Target, VirK protein from Dyella: MHNYTAMRIMVLLGLALPAAGVSAQDTGGLRAKTFDTYNKIEKALENGQRLSVVLHFGGCDRTRSAAGGHVMLGRSDNHGGLPIQDFMILPDHIAFSLVHTTVDADNNIVYEFNRYKVSPTGTGSTSSAKVEMSTYSWKAGEMQAQPVTSYTCDTGGGGADFTG

Starting binder: GDESGLLLIQQQKILAKATSDKEKVSVYFHVIYMALDEGDKKQAKAIAKEQKKLFPKYDYTGLKDNKALQKQYKKLMKEVSQ

Folding the sequences together gives this model.
């Protein structure tokens, strides 16, 4: 009976059916594994989890200059941005930087250097995270500083989404 | 502090993509600008020293606009050339 071994494999795959059944059970539940408190973000990064951050500037406060400046991480605002890889966890905040290479309307290579400071909004373990971000952009080879654009966002519905 | 290392890490990532001395010097200029914008004069000076070591004869006369930062950058480059 050649199918008895295959039937036992099918039964074991049936016991592993939770992977398929789990996907049916959580088609909406695990779409966005959201990290909405400072403590969750800190622990995820400490444990080596790959997080991305998206800022939706309509929900942020612009704290410095230049109208029309946008920071777009990744392909879509709804699906995250570049992975956070180079970070420091300090006693009262997390610091990291992300570089995005893009192309302007004239096909010049543009570097967008984004510096982030993430801090708790309160002392409780469920406090949201404040995200202060400054972006510096320049065309490759350019020796001219552009105005810095800065924002303050919040994970508690204030324009900052950490996902992983 | 420890945050100064983050700037340098990202600088090296951009430098790995740069293909000419002009592009590399441009990266040094903007990273020095970022350090100055954060008020970290010690880091700005350290980066300027490295730029001068690697590009000792580079002509930076093409600087334009933002006269305050151009003056700070030129001052740093003059200091590290002595």
């Amino acid at each position: 009976m050649h199918n008895y071994t295959a039937m036992r494999i099918m039964v074991l795959l049936g016991l592993a059916l939770p992977a398929a059944g789990v996907s049916a059970q959580d088609t909406g539940g695990l779409r966005a594994k959201t990290f909405d408190t400072y403590n969750k973000i800190e622990k995820a990064l400490e444990n080596g989890q790959r997080l991305s951050v998206v800022l939706h500037f309509g929900g942020c406060d612009r704290t410095r200059s230049a109208a029309g400046g946008h920071v777009m991480l990744g392909r879509s605002d709804n699906h995250g941005g570049l992975p956070i890889q180079d970070f420091m966890i300090l006693p009262d905040h997390i610091a990291f930087s992300l570089v995005h290479t893009t192309v302007d309307a004239d096909n010049n290579i543009v570097y967008e250097f984004n510096r982030y400071k993430v801090s708790p909004t309160g002392t409780g373990s469920t406090s949201s995270a404040k995200v202060e971000m400054s972006t510096y952009s320049w065309k490759a080879g350019e020796m001219q500083a552009q105005p810095v654009t800065s924002y303050t966002c919040d994970t508690g519905g204030g324009g900052a989404d950490f996902t992983g | 502090g420890d945050e100064s290392g983050l700037l340098l890490i990202q600088q090296q990532k951009i430098l790995a993509k740069a293909t000419s001395d002009k592009e590399k010097v441009s990266v040094y200029f903007h990273v020095i600008y970022m350090a100055l914008d954060e008020g970290d004069k010690k880091q700005a000076k350290a980066i300027a020293k490295e730029q001068k070591k690697l590009f000792p004869k580079y002509d930076y006369t093409g600087l334009k606009d933002n006269k305050a930062l151009q003056k700070q950058y030129k001052k740093l480059m003059k200091e590290v050339s002595q």

All structures and mutation effects described here are computer predictions rather than measurements.

## Q10I/E38N

In the binder's first helix, Q10 hydrogen-bonds to the target's S97 backbone and rests against S97, V99 and F113. In its second helix, E38 forms a salt bridge with target R115. The mutant's predicted grip is looser than that of its parent, the starting design, so it is dropped. I10 keeps the packing but cannot hydrogen-bond, while neutral N38 trades the salt bridge for a hydrogen bond. Either loss could be responsible.

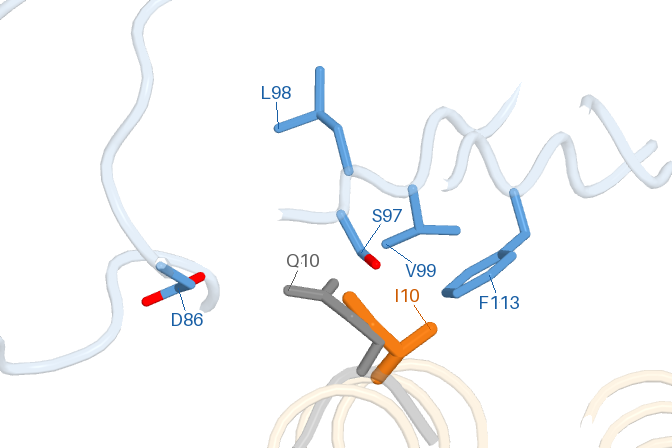
Q10I near target S97, V99 and F113, with the old side chain gray, the new one orange and target residues blue. These views use one predicted model apiece and draw its polar contacts as dashes; the discussion ignores those that don't recur across predictions.

## S26Q/F29W

Both positions in helix 2 face a target loop. S26 touches G141 and hydrogen-bonds to the E142 backbone, and F29 lies along M143, Q144 and A145. Introducing S26Q/F29W is predicted to lower binding sharply, so the parent stays. Q26 bonds to the G141 backbone instead, W29 retains only M143, and binder V25 loses M143. The loop may not accommodate the combined bulk.

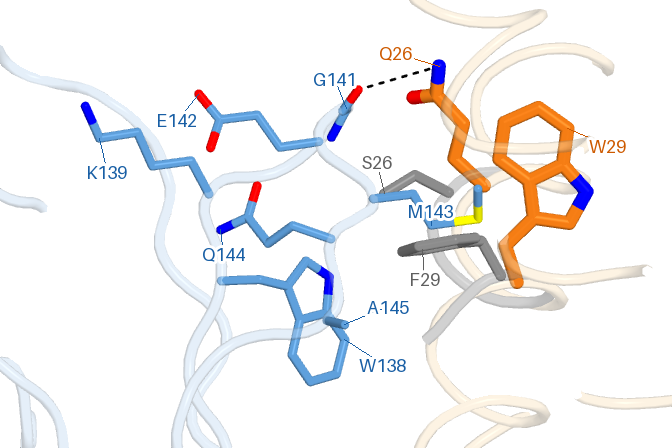
S26Q/F29W beside target residues G141 to A145.

## I14M

I14, in helix 1, sits against target V99, Y111, F113 and W138. Predicted binding with I14M holds, and the parent is kept. Methionine reaches the same residues, suggesting that this hydrophobic patch accepts either a branched or a flexible nonpolar side chain.

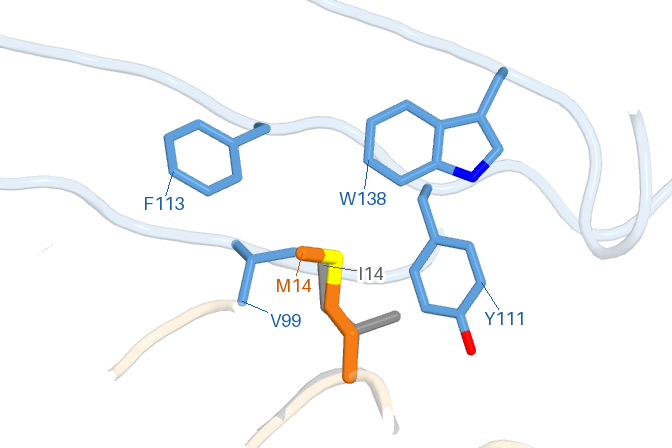
I14M with target V99, Y111, F113 and W138.

## K13H

K13, in helix 1, makes a salt bridge with target D86. The K13H mutant's modelled grip is looser, and it is discarded. Histidine only grazes D86, probably because it is too short and too weakly charged to replace lysine.

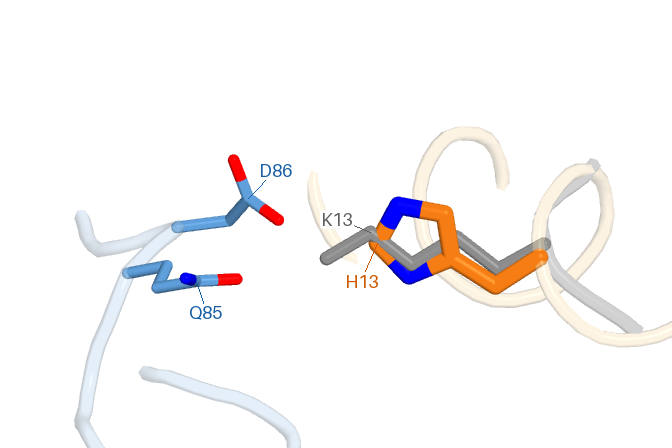
K13H near target Q85 and D86.

## Q10R/E23S

This mutant replaces Q10, the partner of the target's S97 backbone, and helix 2 residue E23, which brushes target A140 and G141. Introducing the pair is expected to lower binding, so neither is retained. R10 keeps the packing and bonds to S97, though no longer to its backbone, and S23 just skims G141. Losing the backbone bond may matter, as with Q10I, but E23S could equally carry the cost.

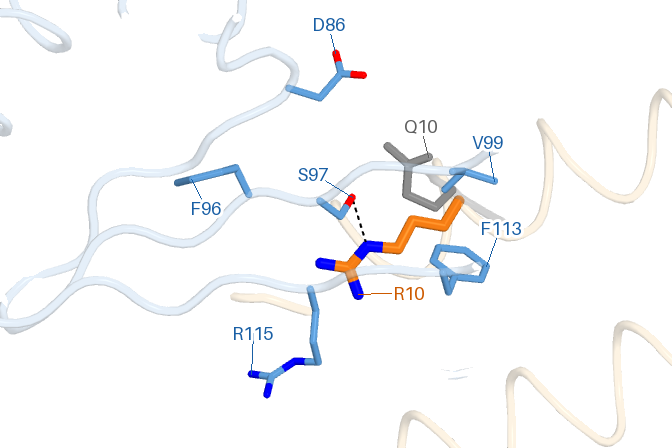
Q10R near target S97, V99 and F113.

## K22H/H30T

In helix 2, K22 touches target G141, while H30 leans on W138 and hydrogen-bonds to the E142 backbone. Computed binding with K22H/H30T worsens greatly, and the parent stands. H22 gains a bond to the G141 backbone and contact with M143. T30 still meets W138, but both it and binder S26 lack their former bonds to E142. That loss of anchoring is a plausible cause, though the mutations are not tested apart.

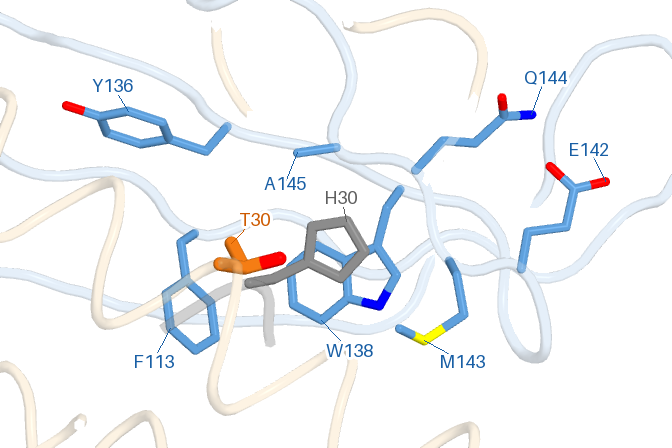
H30T near target W138 and E142.

## D37T/L63R

D37, in helix 2, forms a salt bridge with target R64 and both touches and hydrogen-bonds to Y136. L63, in a binder loop, grazes target M143. The mutant's predicted grip is about as tight as before, and it is not adopted. T37 gives up the aspartate's contacts and only brushes V148, and R63 finds no lasting partner. New contacts elsewhere may compensate: binder Q10 bonds to the V99 backbone, E23 bonds to Y111, and L69 meets M143.

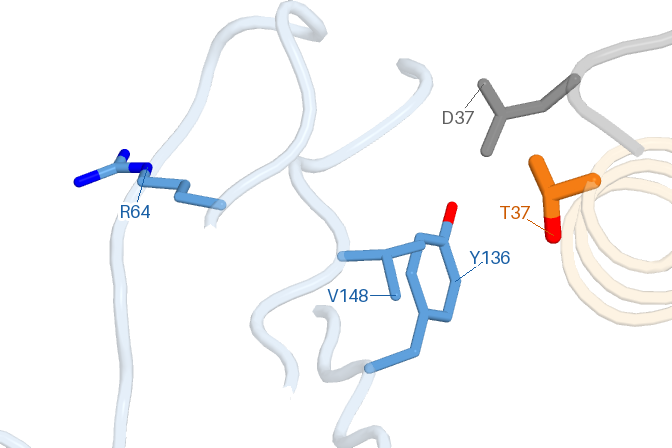
D37T with target R64, Y136 and V148.

## E3D

Near the start of helix 1, E3 rests on target L90 and A95 and hydrogen-bonds to H93. Introducing E3D is predicted to leave binding intact, and the parent remains. The shorter acid abandons those contacts for a salt bridge with target R115, apparently an even exchange.

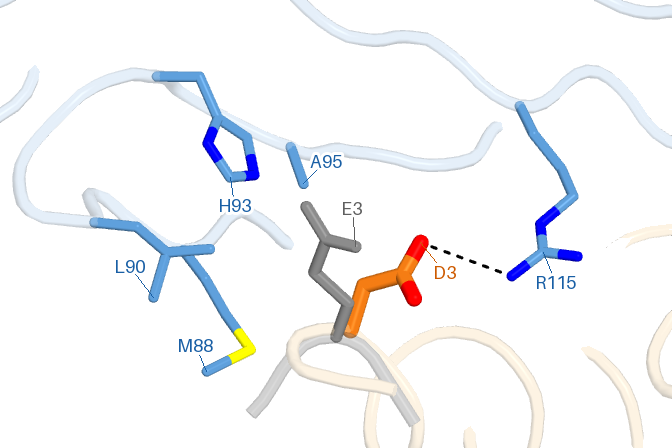
E3D among target L90, H93, A95 and R115.

## K17H/S26R

Binder K17, in helix 1, hydrogen-bonds to target T101, and S26 to the target's E142 backbone. Modelled binding with K17H/S26R worsens drastically, so the mutant is dropped. It cannot be placed reliably on the target, leaving its contacts unknown. Together with S26Q/F29W, this hints that position 26 has little room, although a second mutation clouds both results.

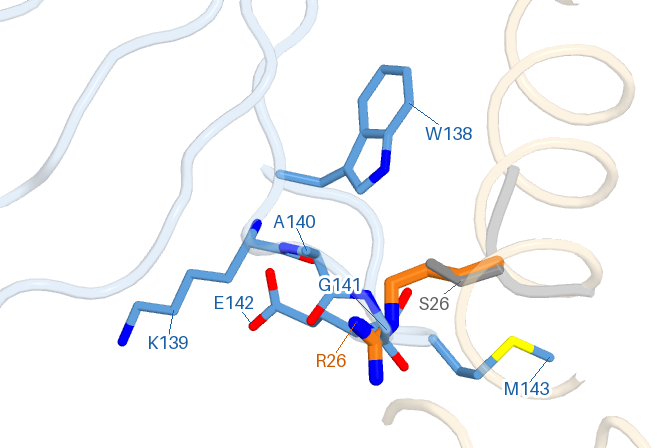
S26R near target G141 and E142, with the mutant laid onto the parent's pose.

## L63V

The binder's loop residue L63 makes only glancing contact with target M143. The L63V mutant's predicted grip is no tighter or looser, so leucine stays. Valine settles against M143, but this small hydrophobic contact seems to add little.

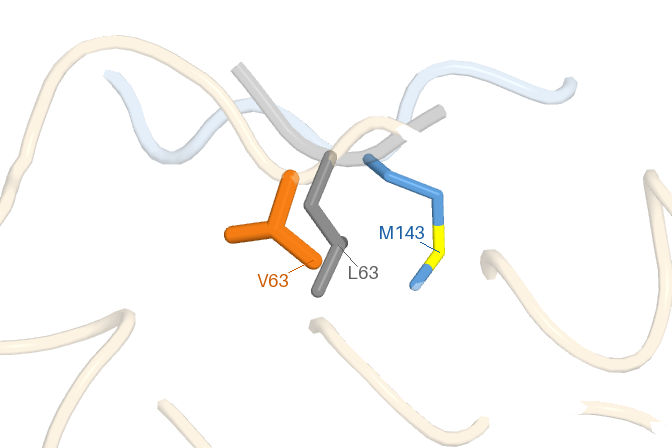
L63V beside target M143.

## I9L

I9, in helix 1, lies against target D86. Introducing I9L is expected to leave binding intact, and the parent is unchanged. Leucine makes the same contact, so side-chain branching probably matters little here.

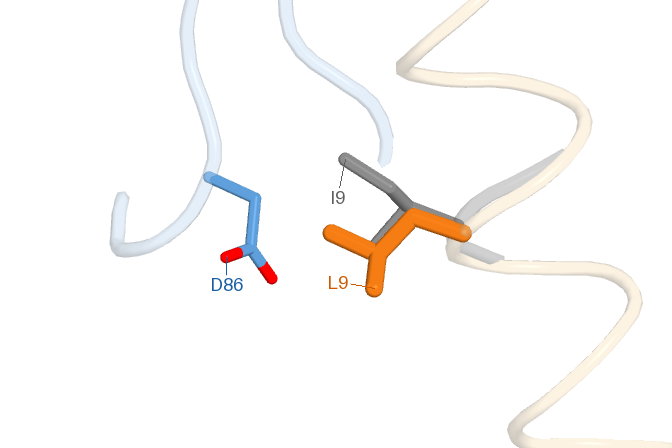
I9L beside target D86.

## H30V/D37I

Two polar residues of helix 2 become hydrophobic: H30, which contacts target W138 and E142, and D37, which contacts R64 and Y136. Predicted binding with H30V/D37I worsens severely, and the mutant is discarded. No dependable bound arrangement emerges. Neither new side chain can hydrogen-bond. Since D37 was replaced without net cost in D37T/L63R, and both H30 mutants fare badly, suspicion falls on the lost histidine, without proof.

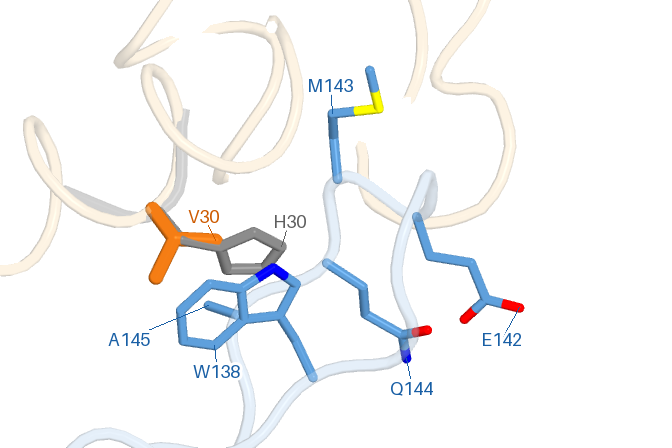
H30V near target W138 and E142.

## E23G

Binder E23 has only faint contact with target A140 and G141. The E23G mutant's computed grip is looser, so it is set aside. G23 still skims G141, while binder I9 loses D86 and I14 loses F113. The local contacts explain little. Glutamate may support the helix better than glycine or serine, which would also fit Q10R/E23S.

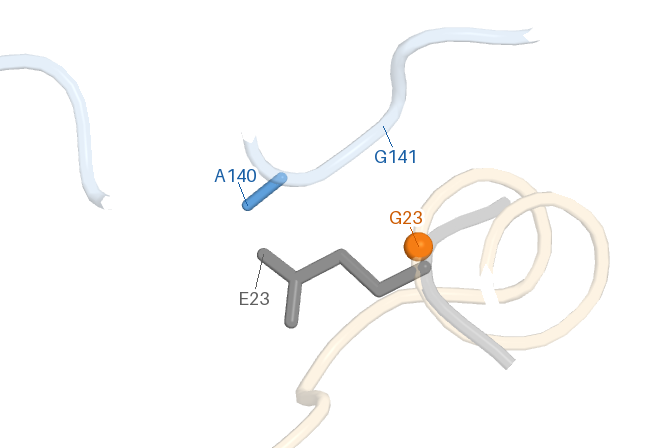
E23G near target A140 and G141.

## K64S

K64, in the binder's loop, just reaches target Q144. Introducing K64S is predicted to raise binding, and this mutant becomes the parent. S64 has no persistent target contact, while binder Q10 gains contact with L98 and a bond to the V99 backbone. These distant changes also appear in weaker mutants, so the contacts leave the gain unexplained.

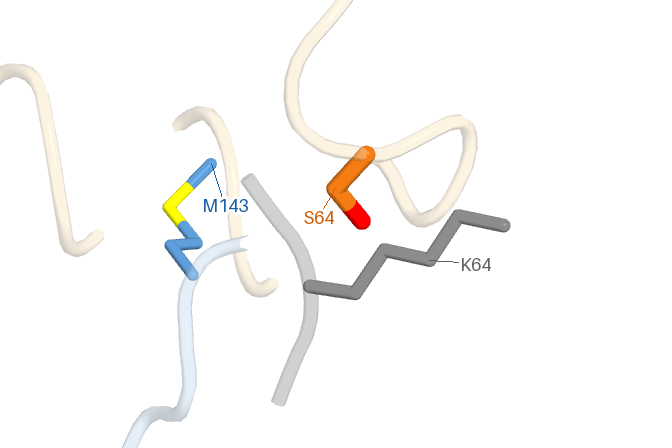
K64S near target M143, with the old binder laid onto the new pose.

## M34I/L63T

M34, in helix 2, nestles against target F113, Y136 and W138, and L63 grazes M143. Predicted binding with M34I/L63T improves over the K64S parent, and both mutations are carried forward. I34 keeps F113 and Y136 but lets go of W138, and binder L7 gains contact with R115. The backbone of T63 now hydrogen-bonds to the backbones of target M143 and A145. A better-seated binder loop could explain the gain, but neither mutation is tested alone.

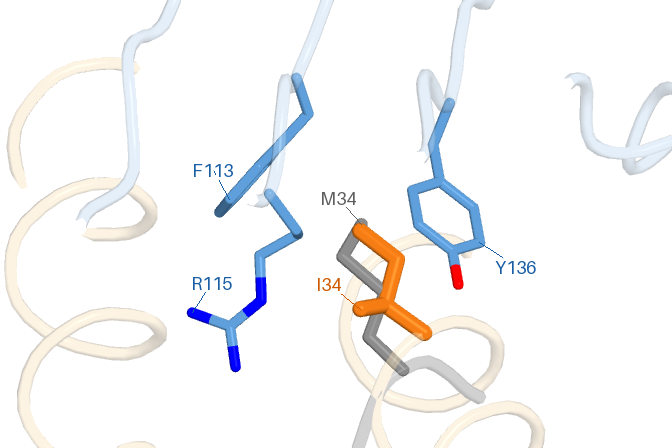
M34I near target F113, R115 and Y136, with the old binder laid onto the new pose.

## V27F

V27, in helix 2, lies at the edge of target W138. The V27F mutant's predicted grip is looser than that of the K64S/M34I/L63T parent, and it is dropped. The new ring reaches F113 and W138, but binder I14 loses both and L7 loses R115. Phenylalanine seems to compete for a surface that I14 already covers.

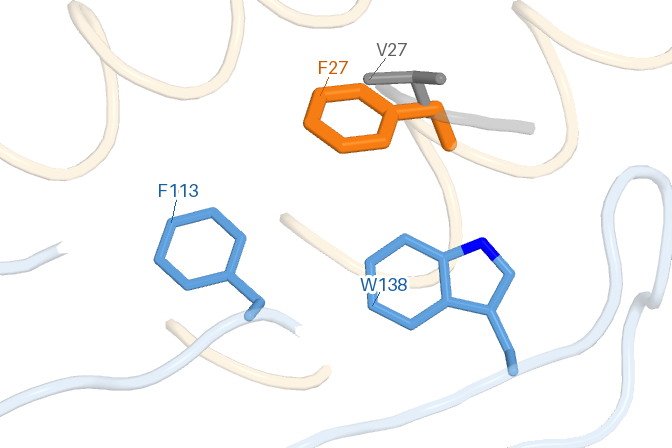
V27F with target F113 and W138.

## The best design

The best design carries M34I/L63T/K64S. It is predicted to bind far better than the starting design, with a confidently modelled interface.

Final binder: GDESGLLLIQQQKILAKATSDKEKVSVYFHVIYIALDEGDKKQAKAIAKEQKKLFPKYDYTGTSDNKALQKQYKKLMKEVSQ

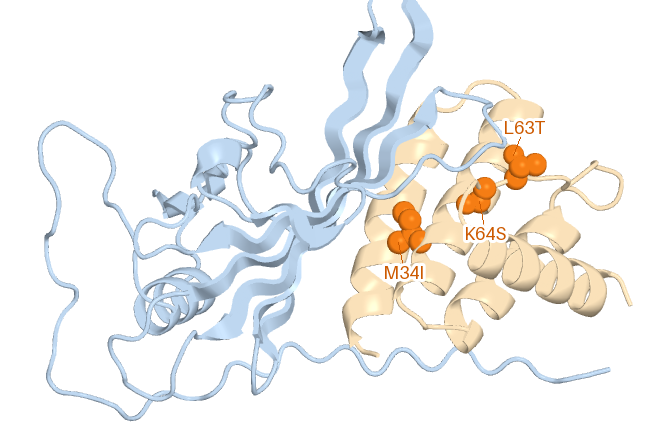
The final complex, with the target pale blue, the binder pale orange and side chains that differ from the start as orange spheres.

## What the target wants

The predictions favor hydrophobic side chains across the target's strands. Binder L6 covers F87, M88 and A95, L7 and I34 meet F113, and Y33 lies against Y136. Position 14 takes isoleucine or methionine on the patch formed by V99, Y111, F113 and W138.

Around these contacts, they favor a long positive side chain at binder position 13, opposite target D86. Glutamine at 10 and lysine at 17 also look worth keeping, for bonds to target S97 and T101. Acids at 37 and 38 pair with target R64 and R115, though D37 may be dispensable.

Along the target loop from G141 to A145, the favored arrangement has a small S26 and an H30 bonded to the backbone, with F29 resting alongside. The evidence for these comes only from double mutants. In the binder's own loop, serine is preferred to lysine at 64, and T63 adds backbone pairing.

The changes to avoid are histidine at binder position 13, glycine at 23, a large ring at 27 and, more tentatively, added bulk at 26 or 29 and loss of H30.